# Shaping a nanobody against an Fe-S metabolism associated protein

The target is an Fe-S metabolism associated domain-containing protein from Verrucomicrobiota, possibly just one domain of it. The site is mostly helical, with charged and hydrophobic side chains interspersed along the N-terminal helices and a neighboring helix and loop.

Target sequence: MSLDEKQQSLIDDLNIIHDPHERLNAVVSRGHVLKLEDAHKVEANLVPGCVSRVWLHGELVERRTRFICDAESPMVKGLAALLCELYSDADPAEAAVVEPRVWEACGFTKMLSPTRLNGLANMRHGIRAMASQFITSNSSH

The binder is a 113-residue nanobody, numbered sequentially rather than by an antibody scheme.

Starting sequence: DVQLQASGGGSVQAGGSLRLSCVASQNIFFFFLTGWYRQVPGSQRERVALILGPREFGAGSVEGRFTISRDNAKNSIYLQMNNLKPEDSAVYYCRAYSIRFYWGQGTQVTVSS

In silico complex, binder last:
Amino acid sequence: MSLDEKQQSLIDDLNIIHDPHERLNAVVSRGHVLKLEDAHKVEANLVPGCVSRVWLHGELVERRTRFICDAESPMVKGLAALLCELYSDADPAEAAVVEPRVWEACGFTKMLSPTRLNGLANMRHGIRAMASQFITSNSSH
Amino acid sequence: DVQLQASGGGSVQAGGSLRLSCVASQNIFFFFLTGWYRQVPGSQRERVALILGPREFGAGSVEGRFTISRDNAKNSIYLQMNNLKPEDSAVYYCRAYSIRFYWGQGTQVTVSS
Repeated sequence: MSLDEKQQSLIDDLNIIHDPHERLNAVVSRGHVLKLEDAHKVEANLVPGCVSRVWLHGELVERRTRFICDAESPMVKGLAALLCELYSDADPAEAAVVEPRVWEACGFTKMLSPTRLNGLANMRHGIRAMASQFITSNSSH
Repeated sequence: DVQLQASGGGSVQAGGSLRLSCVASQNIFFFFLTGWYRQVPGSQRERVALILGPREFGAGSVEGRFTISRDNAKNSIYLQMNNLKPEDSAVYYCRAYSIRFYWGQGTQVTVSS
């Protein structure tokens, strides 16, 4: 499954829920399953532009991406988890170029503050930068 | 690595009931985007029922006849199918989501007139 197909499947499933507020609640309710090891809760992993702290860690596992995050706010934690899960188990080349459509397509953009939208954009920027770096590492022998 | 095993299919007469089960090999907590799909030969898989966080949703075409439920202690979900019709005959698959989508092997449901 391509990353774009994966994202479309997530969007289609979430949009079974007619009410965008219920869609957002479904995403946020999963925030507590997110667990980042304390070793990765360091300043270098902080996502800039967030009111509460958000950490993002990325690595390659068998030449596939793995992104893990954590956040102090339960709402942010759920949103961050969805984004990290979307871009995990992907080809780094796809993770570097495929943009998140889920916020607009699920009606979340109008419900989130500008600060939260900026935080999510900064998370995407961090994911893109790490994925681009992973492409170089995957090509090396 | 999550493995899903679906069971409980079989043959029933129209108007009958069946209960499908799906057990996960690992704890896939908080059954998000987890549910049941069905497929007849030559068609795409059709969503039947889905768990979306704290909420459970059924497809409109089977609403009122099919109920999804969960038992977190047993890493299991269920599909109770009542008032079965011949058009419900299909292979039923369970699906789960954790960084990727996982599918069960399917269980055949056959409803005769």

Every structure here, and every gain, loss or tie, is computed rather than measured. Each step makes one mutation in the best design so far.

## 1. Y97R

The binder's Tyr97, in CDR3, packs against target Leu10 and Glu85. Relative to the starting design, Y97R is predicted to strongly disfavor complex formation, and is dropped.

The arginine only grazes target Lys6 and Ser9. The binder's Ile99 also leaves target Arg66, and its Arg100 loses a salt bridge to Asp89. A flexible, charged chain probably cannot replace the ring that seats this loop.

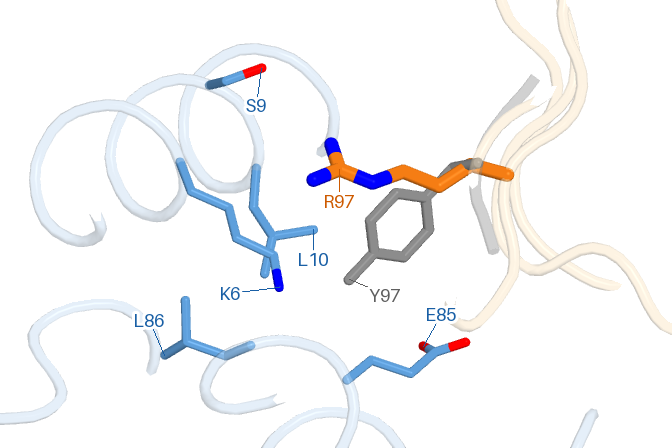
Y97R near target Lys6, Ser9, Leu10 and Glu85, with the old side chain gray, the new one orange and target residues blue. Throughout, dashed lines are the polar contacts of just the one model drawn; the text counts only contacts that most of the models share.

## 2. R100F

Arg100, also in CDR3, forms that salt bridge with target Asp89. With R100F, the nanobody is predicted to bind far more weakly, so arginine stays.

The model cannot place this variant reliably, leaving no new contacts to interpret. Phenylalanine has no charge to offer a carboxylate, which is a plausible cause.

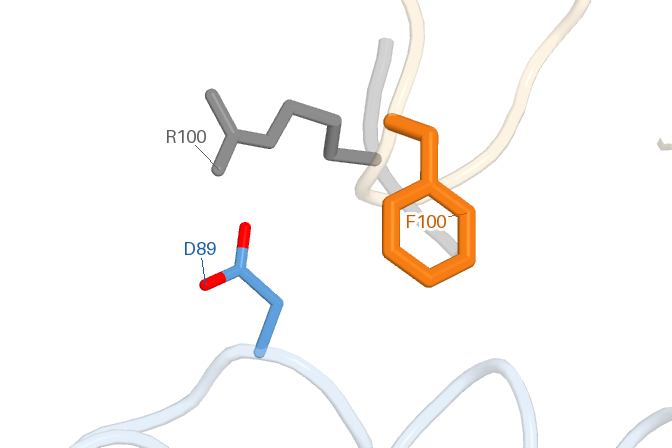
R100F with target Asp89.

## 3. Y97W

Back at the binder's Tyr97, the ring lying on target Leu10 and Glu85 becomes tryptophan. The predicted consequence of Y97W is greatly weakened binding, and it is discarded.

Again no trustworthy pose emerges. Taken with the arginine result, this suggests that the spot suits tyrosine's particular size and shape, and that being aromatic is not enough.

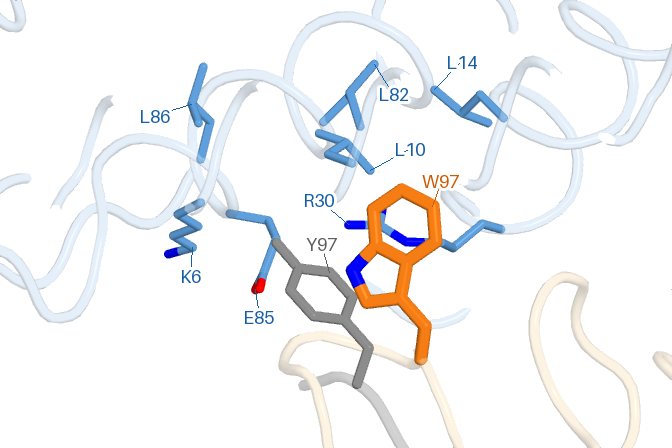
Y97W among target Leu10, Leu14, Leu82, Glu85 and Leu86.

## 4. F30N

The binder's Phe30, in CDR1, makes no consistent contact with the target. In the model, F30N favors complex formation, and this variant becomes the best design so far.

Asn30 merely brushes the target's Arg30, so the contacts do not explain the gain. A small polar residue may suit the loop better than an unengaged hydrophobic ring.

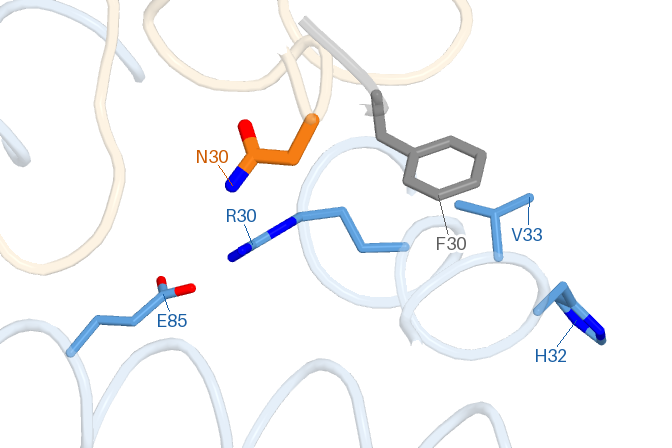
F30N near target Arg30, His32, Val33 and Glu85.

## 5. L50N

Leu50, in the binder's CDR2, rests on target Asp13 and Ile16. The L50N variant is expected to bind much more weakly than the best design so far, and is set aside.

Asparagine keeps Ile16 but loses Asp13. Elsewhere, binder Phe31 reaches target Val33, while binder Arg55 loses its salt bridge to Glu22 and Phe57 leaves Ile16. Leucine's nonpolar shape may help hold CDR2 in position.

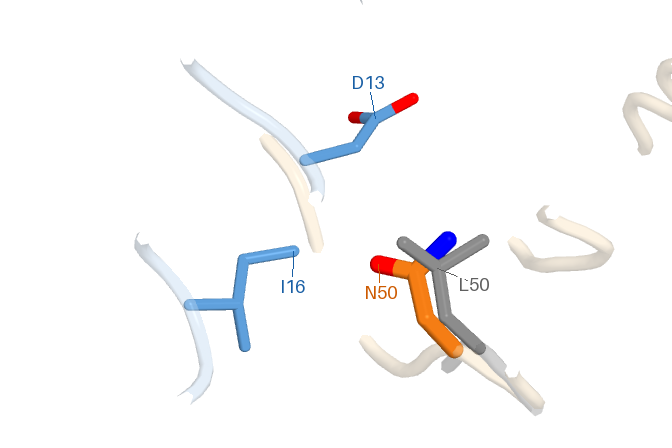
L50N with target Asp13 and Ile16.

## 6. L50Y

The same leucine, against target Asp13 and Ile16, now becomes tyrosine. L50Y gives sharply weakened binding in the prediction, so Leu50 remains.

Tyrosine packs on both residues and hydrogen bonds to Asp13, but the binder's framework Tyr37 loses its own bond to that aspartate. Once more, binder Phe31 gains target Val33 and Phe57 leaves Ile16. The new hydrogen bond looks like a trade, and neither replacement seems to fit as leucine does.

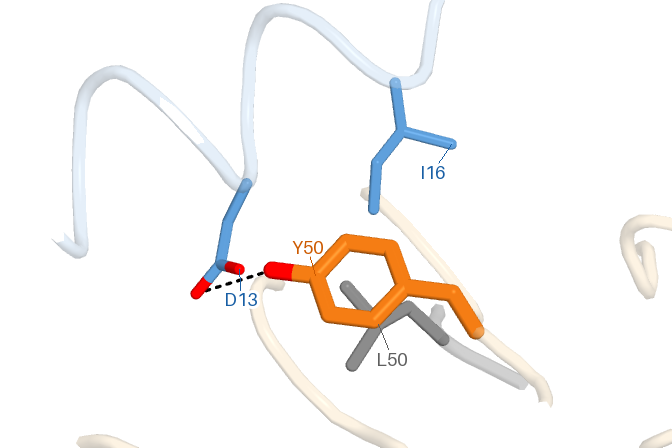
L50Y with target Asp13 and Ile16.

## 7. F32L

The binder's Phe32, in CDR1, contacts target Leu14, Val27, Arg30 and Leu82. F32L is predicted to favor the complex over the best design so far, and is carried forward alongside F30N.

Leucine retains only Arg30 and Leu82, but its neighbors shift. Binder Asn30 gains a backbone hydrogen bond to target Arg30, Arg47 packs on target Asp12, and Arg95 hydrogen bonds to target Ser9. Meanwhile, the binder's Leu33, Phe57 and Tyr97 let go of Leu10, Ile16 and Glu85, respectively. A smaller hydrophobe may let the nanobody settle into better polar contacts.

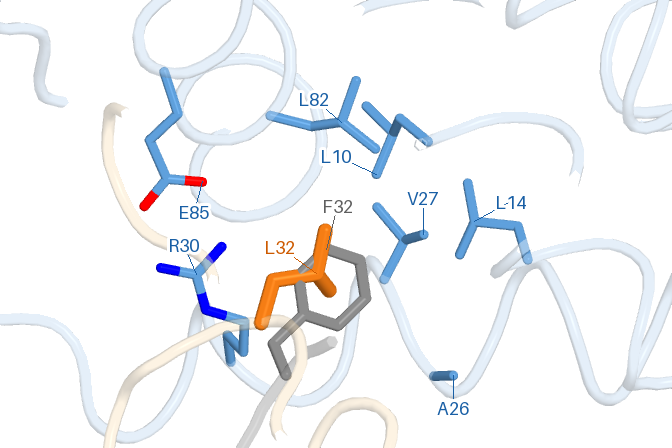
F32L among target Leu14, Val27, Arg30 and Leu82.

## 8. G53L

Gly53, in CDR2, only skims target Ala26. With G53L, the computed binding is about as strong as before, and the mutation is not adopted.

Leucine and the adjacent Pro54 both reach target Arg30. However, binder Arg95 loses its hydrogen bond to Ser9, and Tyr97 loses one to the backbone of target Leu86. The gains and losses may simply cancel.

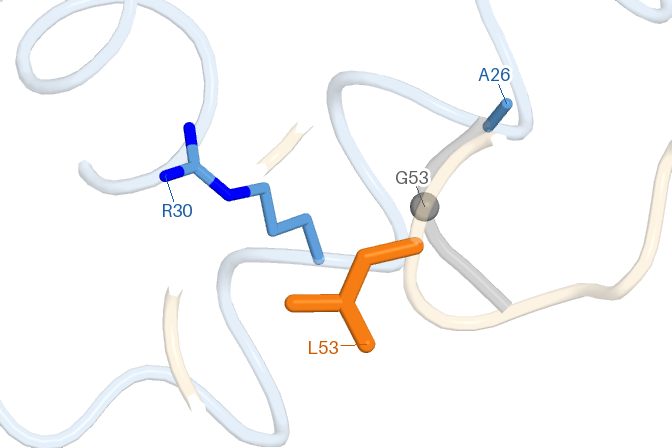
G53L with target Ala26 and Arg30.

## 9. I99G

Ile99, in CDR3, hydrogen bonds through its backbone to target Lys6 and packs against Arg66, Glu85, Ser88 and Asp89. The predicted result of I99G is preserved binding, and the best design so far is unchanged.

All that packing disappears, but the backbone bond survives and binder Tyr97 regains Glu85. The isoleucine side chain apparently adds little on this polar surface.

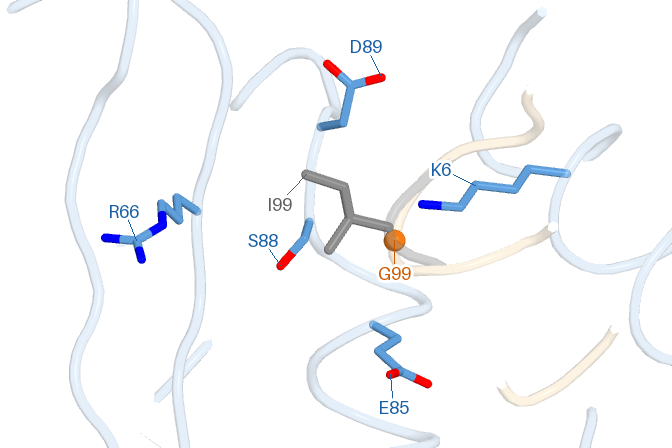
I99G near target Lys6, Arg66, Glu85, Ser88 and Asp89.

## 10. G58R

The binder's Gly58, in CDR2, makes only a glancing contact with target Ile16. G58R seems, in the model, to leave complex formation essentially unaffected, and is not kept.

The arginine finds no lasting partner, which probably explains the tie. Binder Phe57 exchanges target Ile17 for Ile16, while Leu50 leaves Asp13 and Arg95 loses its bond to Ser9.

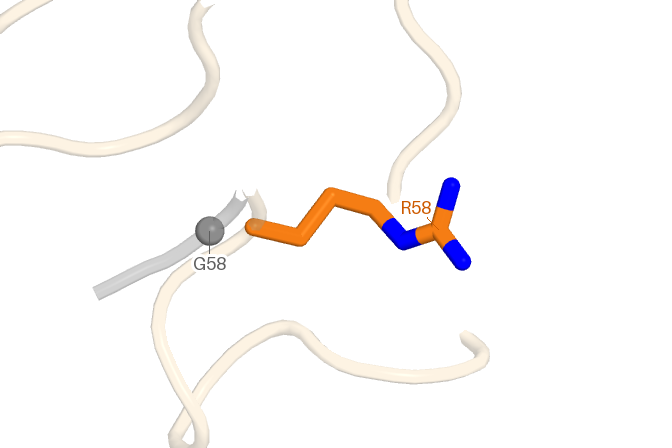
G58R, with no target residue close enough to be drawn.

## 11. I99L

Here the binder's Ile99, with its backbone bond to target Lys6 and its packing on Arg66, Glu85, Ser88 and Asp89, becomes its isomer. The I99L variant is predicted to bind more weakly, and is rejected.

Leucine keeps Lys6, Arg66 and Glu85 but loses Ser88 and Asp89. That alone cannot explain the drop, since glycine gives up more without penalty. Leucine's branching may fit awkwardly here.

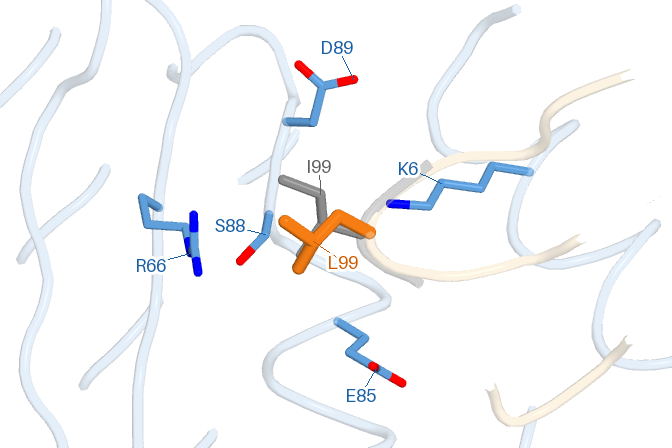
I99L near target Lys6, Arg66, Glu85, Ser88 and Asp89.

## 12. I99A

I99A trims the same isoleucine, which lies over target Arg66, Glu85, Ser88 and Asp89, to a methyl group. The expected consequence is roughly unchanged binding, so isoleucine stays.

Only the backbone hydrogen bond to target Lys6 remains. As with glycine, the side-chain packing appears dispensable.

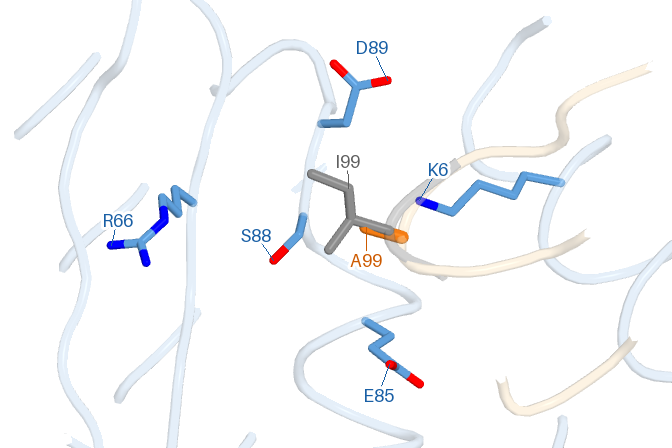
I99A near target Lys6, Arg66, Glu85, Ser88 and Asp89.

## 13. I99K

I99K puts a positive charge where isoleucine meets target Arg66, Glu85, Ser88 and Asp89. It is predicted neither to favor nor to disfavor the complex appreciably, and is not carried forward.

Lysine keeps the backbone bond to Lys6 and packs on Glu85 and Ser88, but sits close to the like-charged Arg66. Binder Tyr97 loses its bond to the Leu86 backbone. The nearby acidic residues may offset the repulsion.

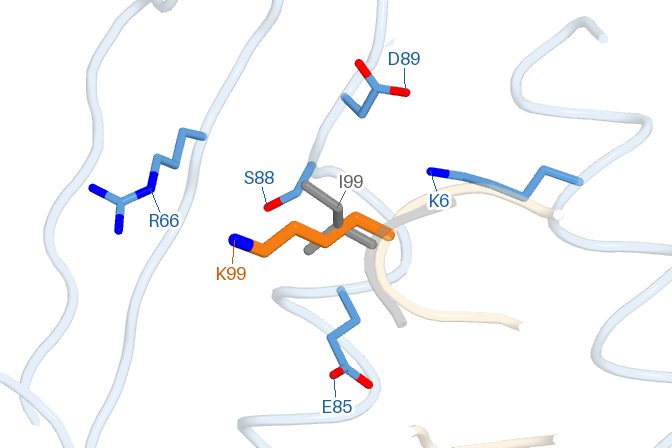
I99K near target Lys6, Arg66, Glu85, Ser88 and Asp89.

## 14. L33V

The binder's Leu33, in CDR1, now packs only on target Asp13. With L33V, the nanobody is predicted to bind more strongly, and this becomes the best design so far.

Valine holds the same contact, and the binder's framework Arg47 gains a hydrogen bond to target Ser9. The shorter side chain may allow a closer approach to this helix.

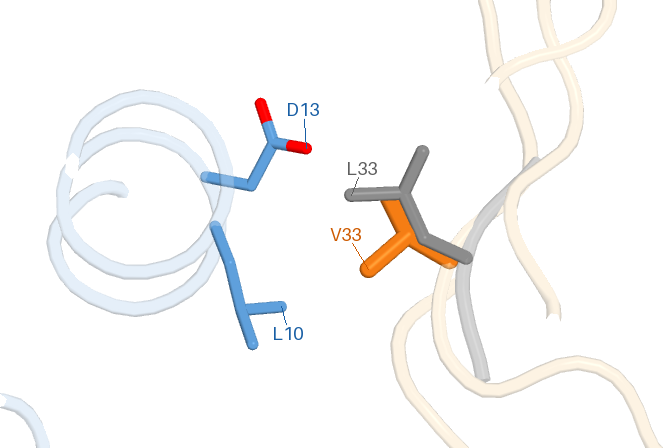
L33V with target Leu10 and Asp13.

## 15. R95K

Arg95, in the binder's CDR3, forms a salt bridge with target Asp13 and a hydrogen bond with Ser9. R95K preserves binding in the prediction without improving it, so arginine is retained.

Lysine keeps the salt bridge, but neither it nor binder Arg47 bonds to Ser9. Binder Leu52 leaves target Leu14, while Phe29 reaches target Val33. The positive charge beside Asp13 probably matters more than the group carrying it.

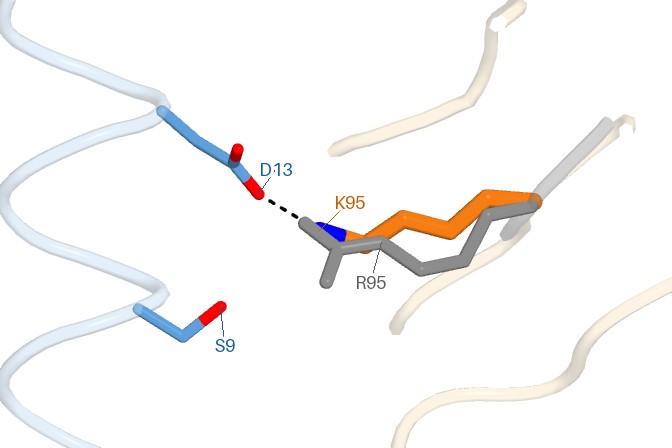
R95K with target Ser9 and Asp13.

## The resulting design

The best design overall combines F30N, F32L and L33V, all in CDR1. It is predicted to bind far better than the starting nanobody, with a confidently modelled interface.

Final sequence: DVQLQASGGGSVQAGGSLRLSCVASQNIFNFLVTGWYRQVPGSQRERVALILGPREFGAGSVEGRFTISRDNAKNSIYLQMNNLKPEDSAVYYCRAYSIRFYWGQGTQVTVSS

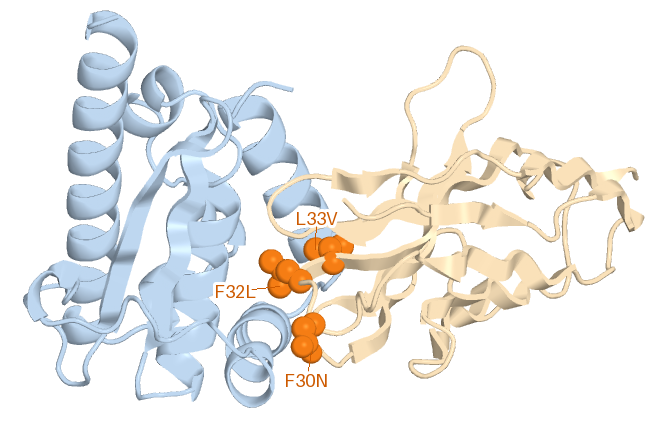
The final complex, with the target pale blue, the binder pale orange and the side chains that differ from the start as orange spheres.

## What this target wants from a binder

The predictions favor polar partners around target Asp13: salt bridges from binder Arg47 and Arg95, and a hydrogen bond from Tyr37. Of these, only position 95 is tested, and lysine serves there too. Binder Arg100 pairs with target Asp89, and the untested Arg55 with Glu22.

For packing, they favor tyrosine at binder position 97, against target Lys6 and Leu10, and leucine at 50, against Asp13 and Ile16. CDR1 does better with smaller side chains: asparagine at 30, leucine at 32 against target Val27, Arg30 and Leu82, and valine at 33. Position 99 keeps its backbone bond to target Lys6 in every variant, and accepts isoleucine, glycine, alanine or lysine.

The models argue against arginine or tryptophan at 97, asparagine or tyrosine at 50, phenylalanine at 100 and, less severely, leucine at 99. Adding leucine at 53 or arginine at 58 brings no predicted benefit.